# Editing a minibinder against a bacterial LptE family protein

Target, an LptE family protein: MASRIYQRRTWGRGRGPGARARARLGVALVLIVSFSGCGYTVRNSLPSHLKTLAIPVFANNTVEFGLSDDVTRALVDAFLNNRQLKIVQERDANAVLRGAVVAYKNQVFGYTSQERATQYEIVLTVQATFRDMVKNRDLWREDALTVRTTYNVVSVAGQPAQTELDGRKDVIQKLADQIVSRTVQGW

Starting minibinder: DDYYVEYELYQLDDDDYIVFVYLYKYDDDGDLEYQGLKYTFYNKDDDDNTVYLYLNGYDVEIEID

Structure prediction before any mutation:
Amino acid sequence: MASRIYQRRTWGRGRGPGARARARLGVALVLIVSFSGCGYTVRNSLPSHLKTLAIPVFANNTVEFGLSDDVTRALVDAFLNNRQLKIVQERDANAVLRGAVVAYKNQVFGYTSQERATQYEIVLTVQATFRDMVKNRDLWREDALTVRTTYNVVSVAGQPAQTELDGRKDVIQKLADQIVSRTVQGW
Amino acid sequence: DDYYVEYELYQLDDDDYIVFVYLYKYDDDGDLEYQGLKYTFYNKDDDDNTVYLYLNGYDVEIEID
Repeated sequence: MASRIYQRRTWGRGRGPGARARARLGVALVLIVSFSGCGYTVRNSLPSHLKTLAIPVFANNTVEFGLSDDVTRALVDAFLNNRQLKIVQERDANAVLRGAVVAYKNQVFGYTSQERATQYEIVLTVQATFRDMVKNRDLWREDALTVRTTYNVVSVAGQPAQTELDGRKDVIQKLADQIVSRTVQGW
Repeated sequence: DDYYVEYELYQLDDDDYIVFVYLYKYDDDGDLEYQGLKYTFYNKDDDDNTVYLYLNGYDVEIEID
């Protein structure tokens, strides 16, 4: 009597065309880009010896089942799409991004005049450390990196009603984007 | 013994892949209950097309087609 593990597979390449498509749709912002470029210069903060990154699965210090797995996958995807660091095993990595999900809260944010909830806010807090394994020092550390999003549980302006799952996906994506920005842009 | 494994390949290079592995458990009603995620690496050029990993207390073996 054997344990049975059934397999399914999907093929995926590192895809970012959706993000690039949004950037191409932003071409209509030529005039805005001109103003935004005035006097602002940002150097890439990554030392040249950092080429590879490991992202061990984040610990889950919340009661939200699967939350740290979702965060970890979003981080891996975000760094893959950014393409400045190659994702590798920890033993081969020049840098390691390590962390834990510390808090998750889903709370009412907006009401009707009859005190019925129309909008919720999700607040997601993580602990994260980005460590240079070559120089053996932390390049940055956040003990309580916090991101927020809201979602509407009623239809608004032709947009369909959302669920907590929609808000959770959105806040996790915002977190991943912020960590990538902090890591590669120094911000 | 009532476990279900799903995996996803992400190609890094001609022969190198990330393997994302999702583990589920069947409950008494036959519904899937998520157990965890682990990811590892696979090289297509190796003679062995099987990926082994330890996930949520289980030894998981996946044959890559």

All structures and effects on binding described here were computed, not measured in a laboratory.

## The target's helix and N-terminal stretch

The first design put threonine in place of binder Ile18 and leucine in place of both Phe20 and Ile62. Predicted binding was greatly reduced. Ile18 had rested on target Leu80 and Ile87, Phe20 on target Arg73 and Val76, and Ile62 on target Gln7. The edited binder could not be placed reliably. Shrinking two hydrophobic side chains against the helix was a plausible cause, though no edit was isolated.

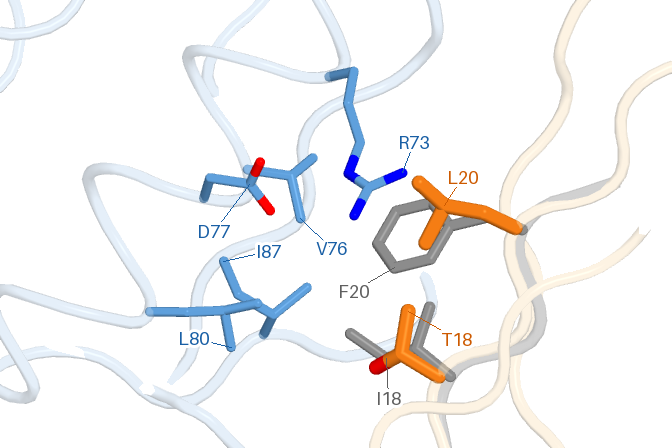
Leucine in place of Phe20 and threonine in place of Ile18, overlaid on the earlier pose, with old side chains gray, new ones orange, and target Arg73, Val76, Leu80 and Ile87 blue. Throughout, dashed lines are the polar contacts of just the one model drawn; the text counts only contacts that most of the models share.

Glutamine in place of binder Gly36 was disfavored by the calculation. Either residue only grazed target Asp69, but the binder shifted. Its Leu37 gained target Thr72, while its Tyr34 lost target Gly66 and Asp69, hydrogen bond included. Adding a side chain where glycine had none may have dislodged that tyrosine.

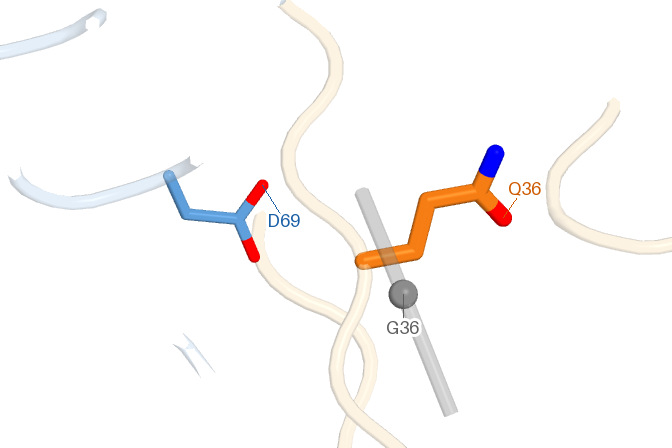
Glutamine in place of Gly36, with target Asp69.

With leucine in place of binder Lys25, predicted binding was essentially unchanged. Neither side chain made lasting contact with the target.

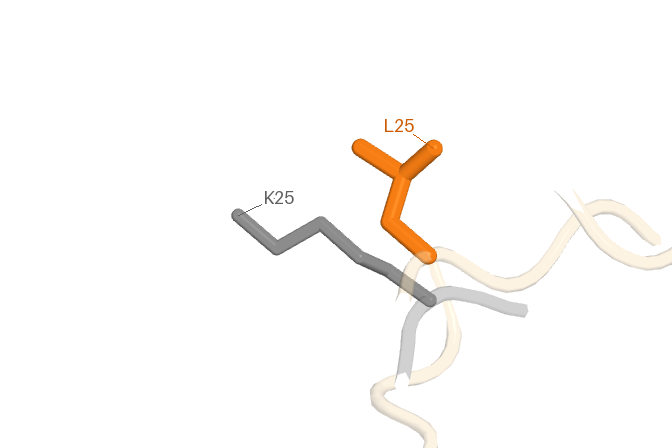
Leucine in place of Lys25, with no target residue close enough to draw.

Isoleucine in place of binder Tyr4, tyrosine in place of Gln35 and glycine in place of Glu61 together reduced predicted binding. Position 4 traded target Arg8 for Tyr6, and positions 35 and 61 lost faint contacts with target Phe65 and Gln7. A new backbone hydrogen bond between binder Tyr3 and target Arg4 evidently did not compensate. Glycine can destabilize a strand, but the blame could not be assigned.

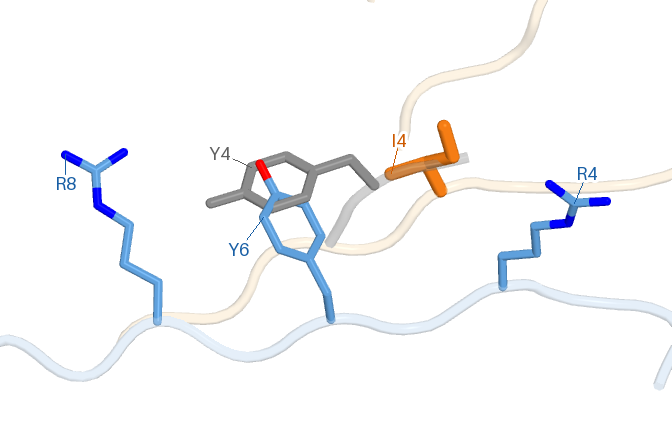
Isoleucine in place of Tyr4, with target Arg4, Tyr6 and Arg8.

Arginine in place of binder Tyr10 left predicted binding about the same. The tyrosine had touched target Gly14 and Leu80 and hydrogen-bonded to that glycine's backbone. In a shifted pose, arginine kept target Leu80, formed a salt bridge with Asp77 and hydrogen-bonded to Asn81, while binder Leu12 also settled on Leu80. This looked like an even trade, and the edit was not kept.

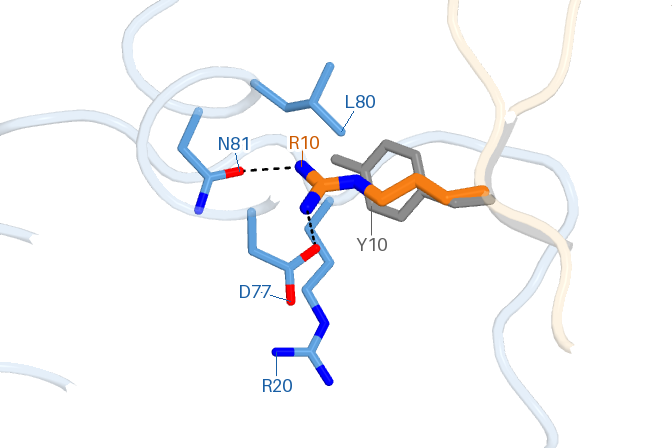
Arginine in place of Tyr10, overlaid in the new pose, with target Asp77, Leu80 and Asn81.

The next design combined tyrosine in place of binder Gln11, tryptophan in place of Tyr22 and lysine in place of Leu37. The calculation strongly disfavored it and gave no dependable pose. Gln11 and Tyr22 had hydrogen-bonded to target Arg13 and Arg73, respectively, and Leu37 had held target Asp69 through packing and a backbone hydrogen bond. Disturbing all these sites at once may have been too much.

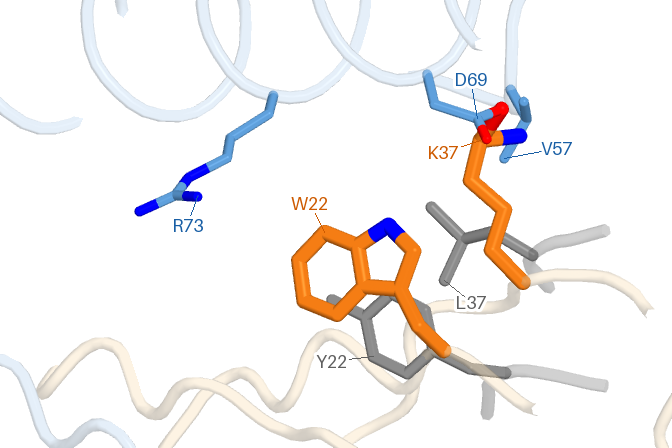
Lysine in place of Leu37 and tryptophan in place of Tyr22, with target Val57, Asp69 and Arg73.

With glutamate in place of binder Tyr4, lysine in place of Tyr10 and alanine in place of Tyr22, predicted binding was reduced. Lys10 kept target Leu80 and exchanged Gly14 for a salt bridge to Asp77, much as arginine had. Glu4 gave up target Arg8 and merely brushed Gln7, and Ala22 lost the hydrogen bond to target Arg73. The pose shifted, and binder Tyr7 left target Arg9. These losses probably outweighed the new charge pair.

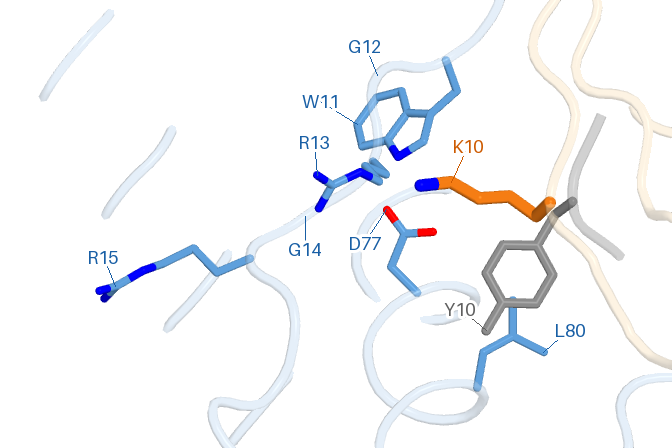
Lysine in place of Tyr10, with target Gly14, Asp77 and Leu80.

Valine in place of binder Glu33 made no appreciable difference to predicted binding. Neither residue engaged the target consistently.

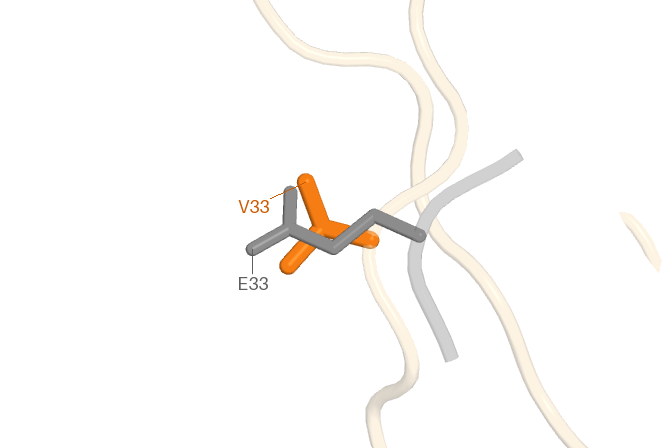
Valine in place of Glu33, with no target residue within drawing range.

## Around target Arg73 and Asp69

Glutamine in place of binder Tyr22 reduced predicted binding. The hydrogen bond to target Arg73 disappeared, the pose moved, and binder Val5 came off target Ile5. Glutamine can form hydrogen bonds too, but it presumably lacked the reach and rigidity of the tyrosine.

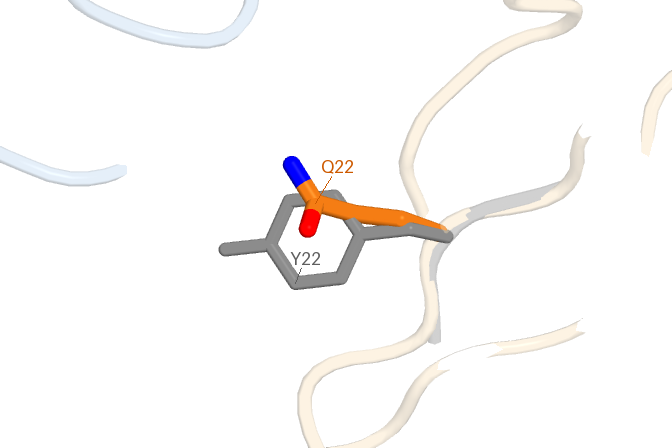
Glutamine in place of Tyr22, overlaid in the new pose, with no target residue near enough to show.

Glutamate in place of binder Tyr34 was heavily disfavored. The tyrosine had lain against target Phe65, Gly66 and Asp69 and hydrogen-bonded to the aspartate. In the shifted pose, glutamate lost those contacts and brought a negative charge close to Asp69, so repulsion likely compounded the lost packing. The starting design remained the current lead.

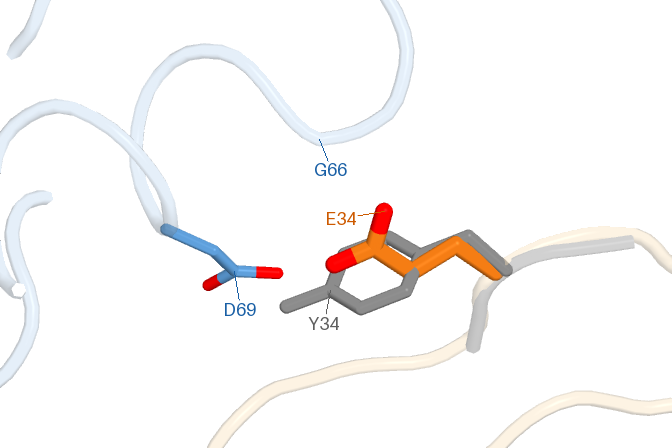
Glutamate in place of Tyr34, overlaid in the new pose, with target Gly66 and Asp69.

Methionine in place of binder Leu37 improved predicted binding, and this design became the current lead. Both residues touched target Asp69 and hydrogen-bonded to it through the backbone, so local contacts did not explain the gain. The binder did adopt a different pose, which the unbranched, more flexible methionine may have permitted.

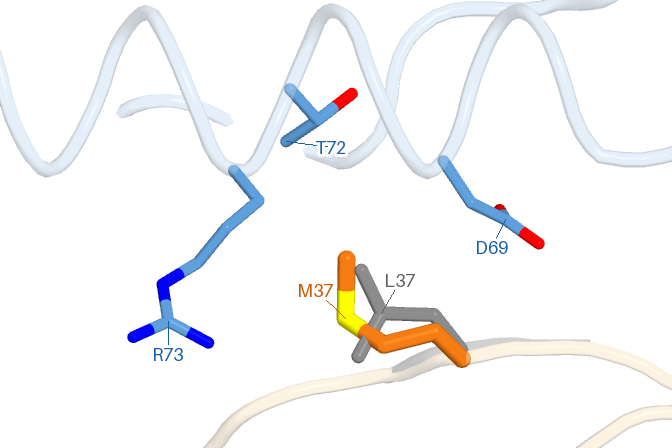
Methionine in place of Leu37, overlaid in the new pose, with target Asp69, Thr72 and Arg73.

## The margins of the interface

Valine in place of binder Glu33 was tried again, now alongside Met37, and predicted binding stayed level with the current lead. The pose shifted, but position 33 still had no stable partner on the target.

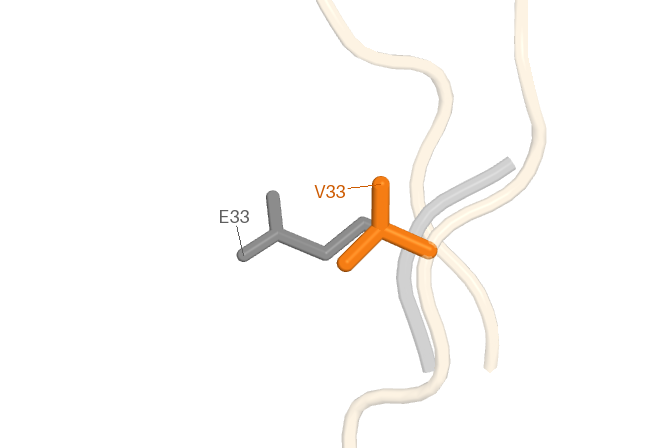
Valine in place of Glu33, overlaid in the new pose, with no target residue close enough to appear.

Tryptophan in place of binder Asp2, phenylalanine in place of Leu9 and tyrosine in place of Glu61 left predicted binding roughly unchanged. None of the old residues had persistent target contacts in the current lead, although Leu9 had paired with the backbone of target Thr10 and Gly12 in the starting design. After a shift, Trp2 met target Trp11 and Phe9 met target Gly16, while Tyr61 found no partner. That glycine- and arginine-rich stretch may be too flexible to reward extra packing. The edits were dropped.

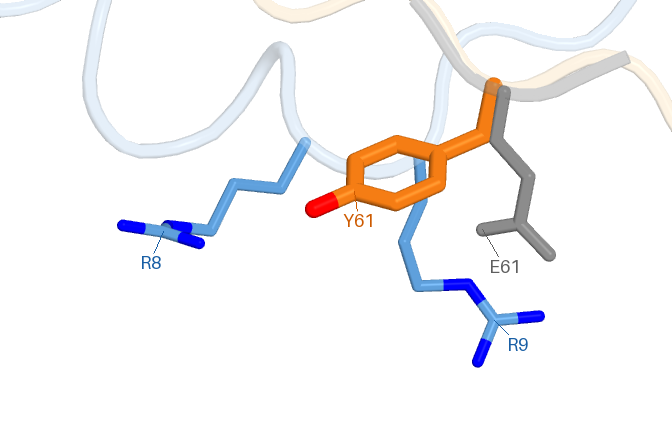
Tyrosine in place of Glu61, overlaid in the new pose, with target Arg8 and Arg9.

## The helix and the loop that follows it

Glutamine in place of binder Leu12 was favored by the calculation and joined Met37 in the current lead. Leucine had only skimmed target Leu80 and Ile87. Glutamine nestled against both and against target Lys86, and hydrogen-bonded to the backbone of Ile87. With the accompanying shift, binder Asp16 formed a salt bridge with Lys86. An amide can satisfy an exposed loop backbone as leucine cannot, which probably contributed.

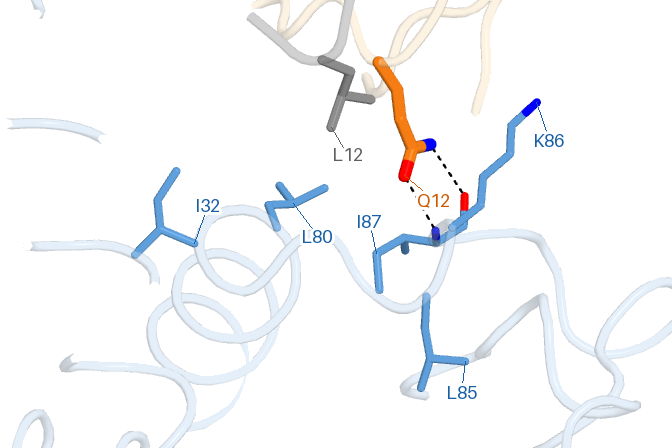
Glutamine in place of Leu12, with target Leu80, Leu85, Lys86 and Ile87.

Another design carried aspartate in place of binder Glu8, arginine in place of Tyr10 and valine in place of Glu33. Predicted binding was improved, and all three edits were carried forward. Asp8 preserved the salt bridge to target Arg73 with a shorter side chain. Arg10 kept target Leu80 and added a salt bridge to Asp77 and a hydrogen bond to Asn81, while Val33 stayed disengaged. The pose adjusted, bringing binder Tyr34 onto target Gly66 and binder Met37 onto target Thr72.

It was tempting to credit the arginine, but it and the valine had each been neutral alone on earlier leads, and the aspartate was never tried separately. The gain could only be assigned to the combination.

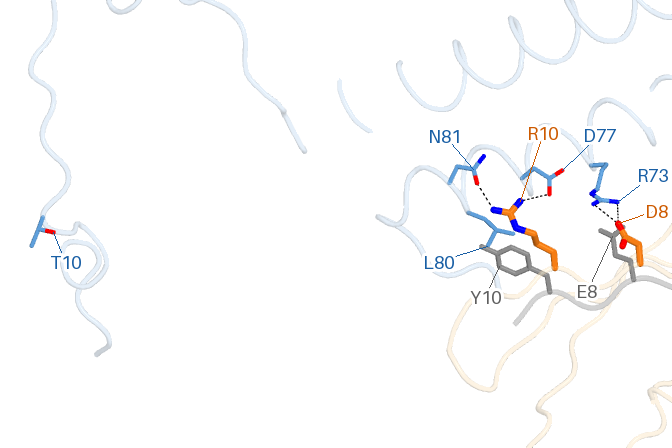
Arginine in place of Tyr10 and aspartate in place of Glu8, with target Arg73, Asp77, Leu80 and Asn81.

With glutamate in place of binder Phe20, predicted binding was sharply reduced. The ring had covered target Arg73 and Val76, whereas glutamate touched only the arginine and formed no salt bridge. As the binder moved, its Asp8 lost the bridge to target Arg73, its Arg10 the bond to target Asn81, and its Tyr34 the contact with target Gly66. Despite the nearby positive charge, this spot appeared to need a nonpolar surface.

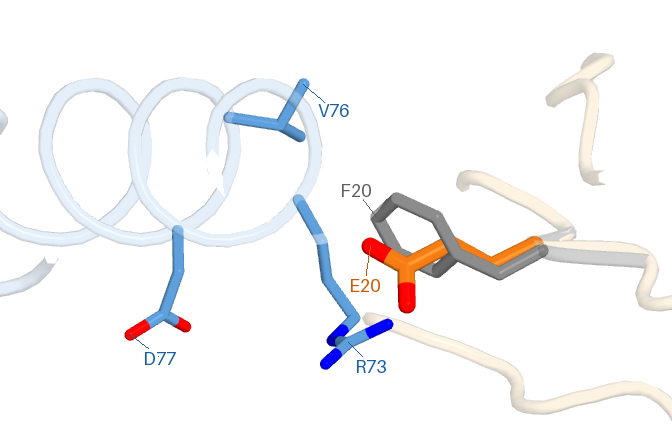
Glutamate in place of Phe20, with target Arg73, Val76 and Asp77.

## The whole interface

The best design carried Asp8, Arg10, Gln12, Val33 and Met37. Its predicted binding was greatly improved over the start, and its interface was modelled with confidence.

Final minibinder: DDYYVEYDLRQQDDDDYIVFVYLYKYDDDGDLVYQGMKYTFYNKDDDDNTVYLYLNGYDVEIEID

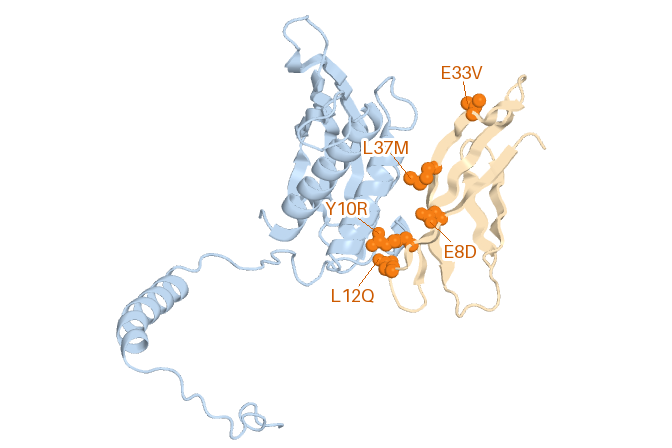
The final complex, with the target pale blue, the binder pale orange and side chains that differ from the start as orange spheres.

The predictions favored a binder that covered the target helix from Asp69 to Asn81 and the neighboring loops. The early contacts with the target's N-terminal stretch were absent from the final interface. Hydrophobic and aromatic side chains supplied the packing: binder Phe20 on target Arg73 and Val76, binder Ile18 on target Leu80 and Ile87, and binder Met37 along target Asp69, Thr72 and Arg73. Binder Tyr39 and Phe41 also sat in the interface but were never edited.

Around that packing, the calculation favored tyrosines at binder positions 22 and 34, hydrogen-bonded to target Arg73 and Asp69, and glutamine at 12 for the backbone of target Ile87. It also favored, in combination, aspartate at 8 facing target Arg73 and arginine at 10 facing target Asp77. Binder Asp13 and Asp16 completed the charge pattern at target Lys86.

The predictions argued against glutamate at binder position 20 or 34 and glutamine at 22 or 36, and showed no benefit from adding aromatic side chains near the target's N-terminal stretch.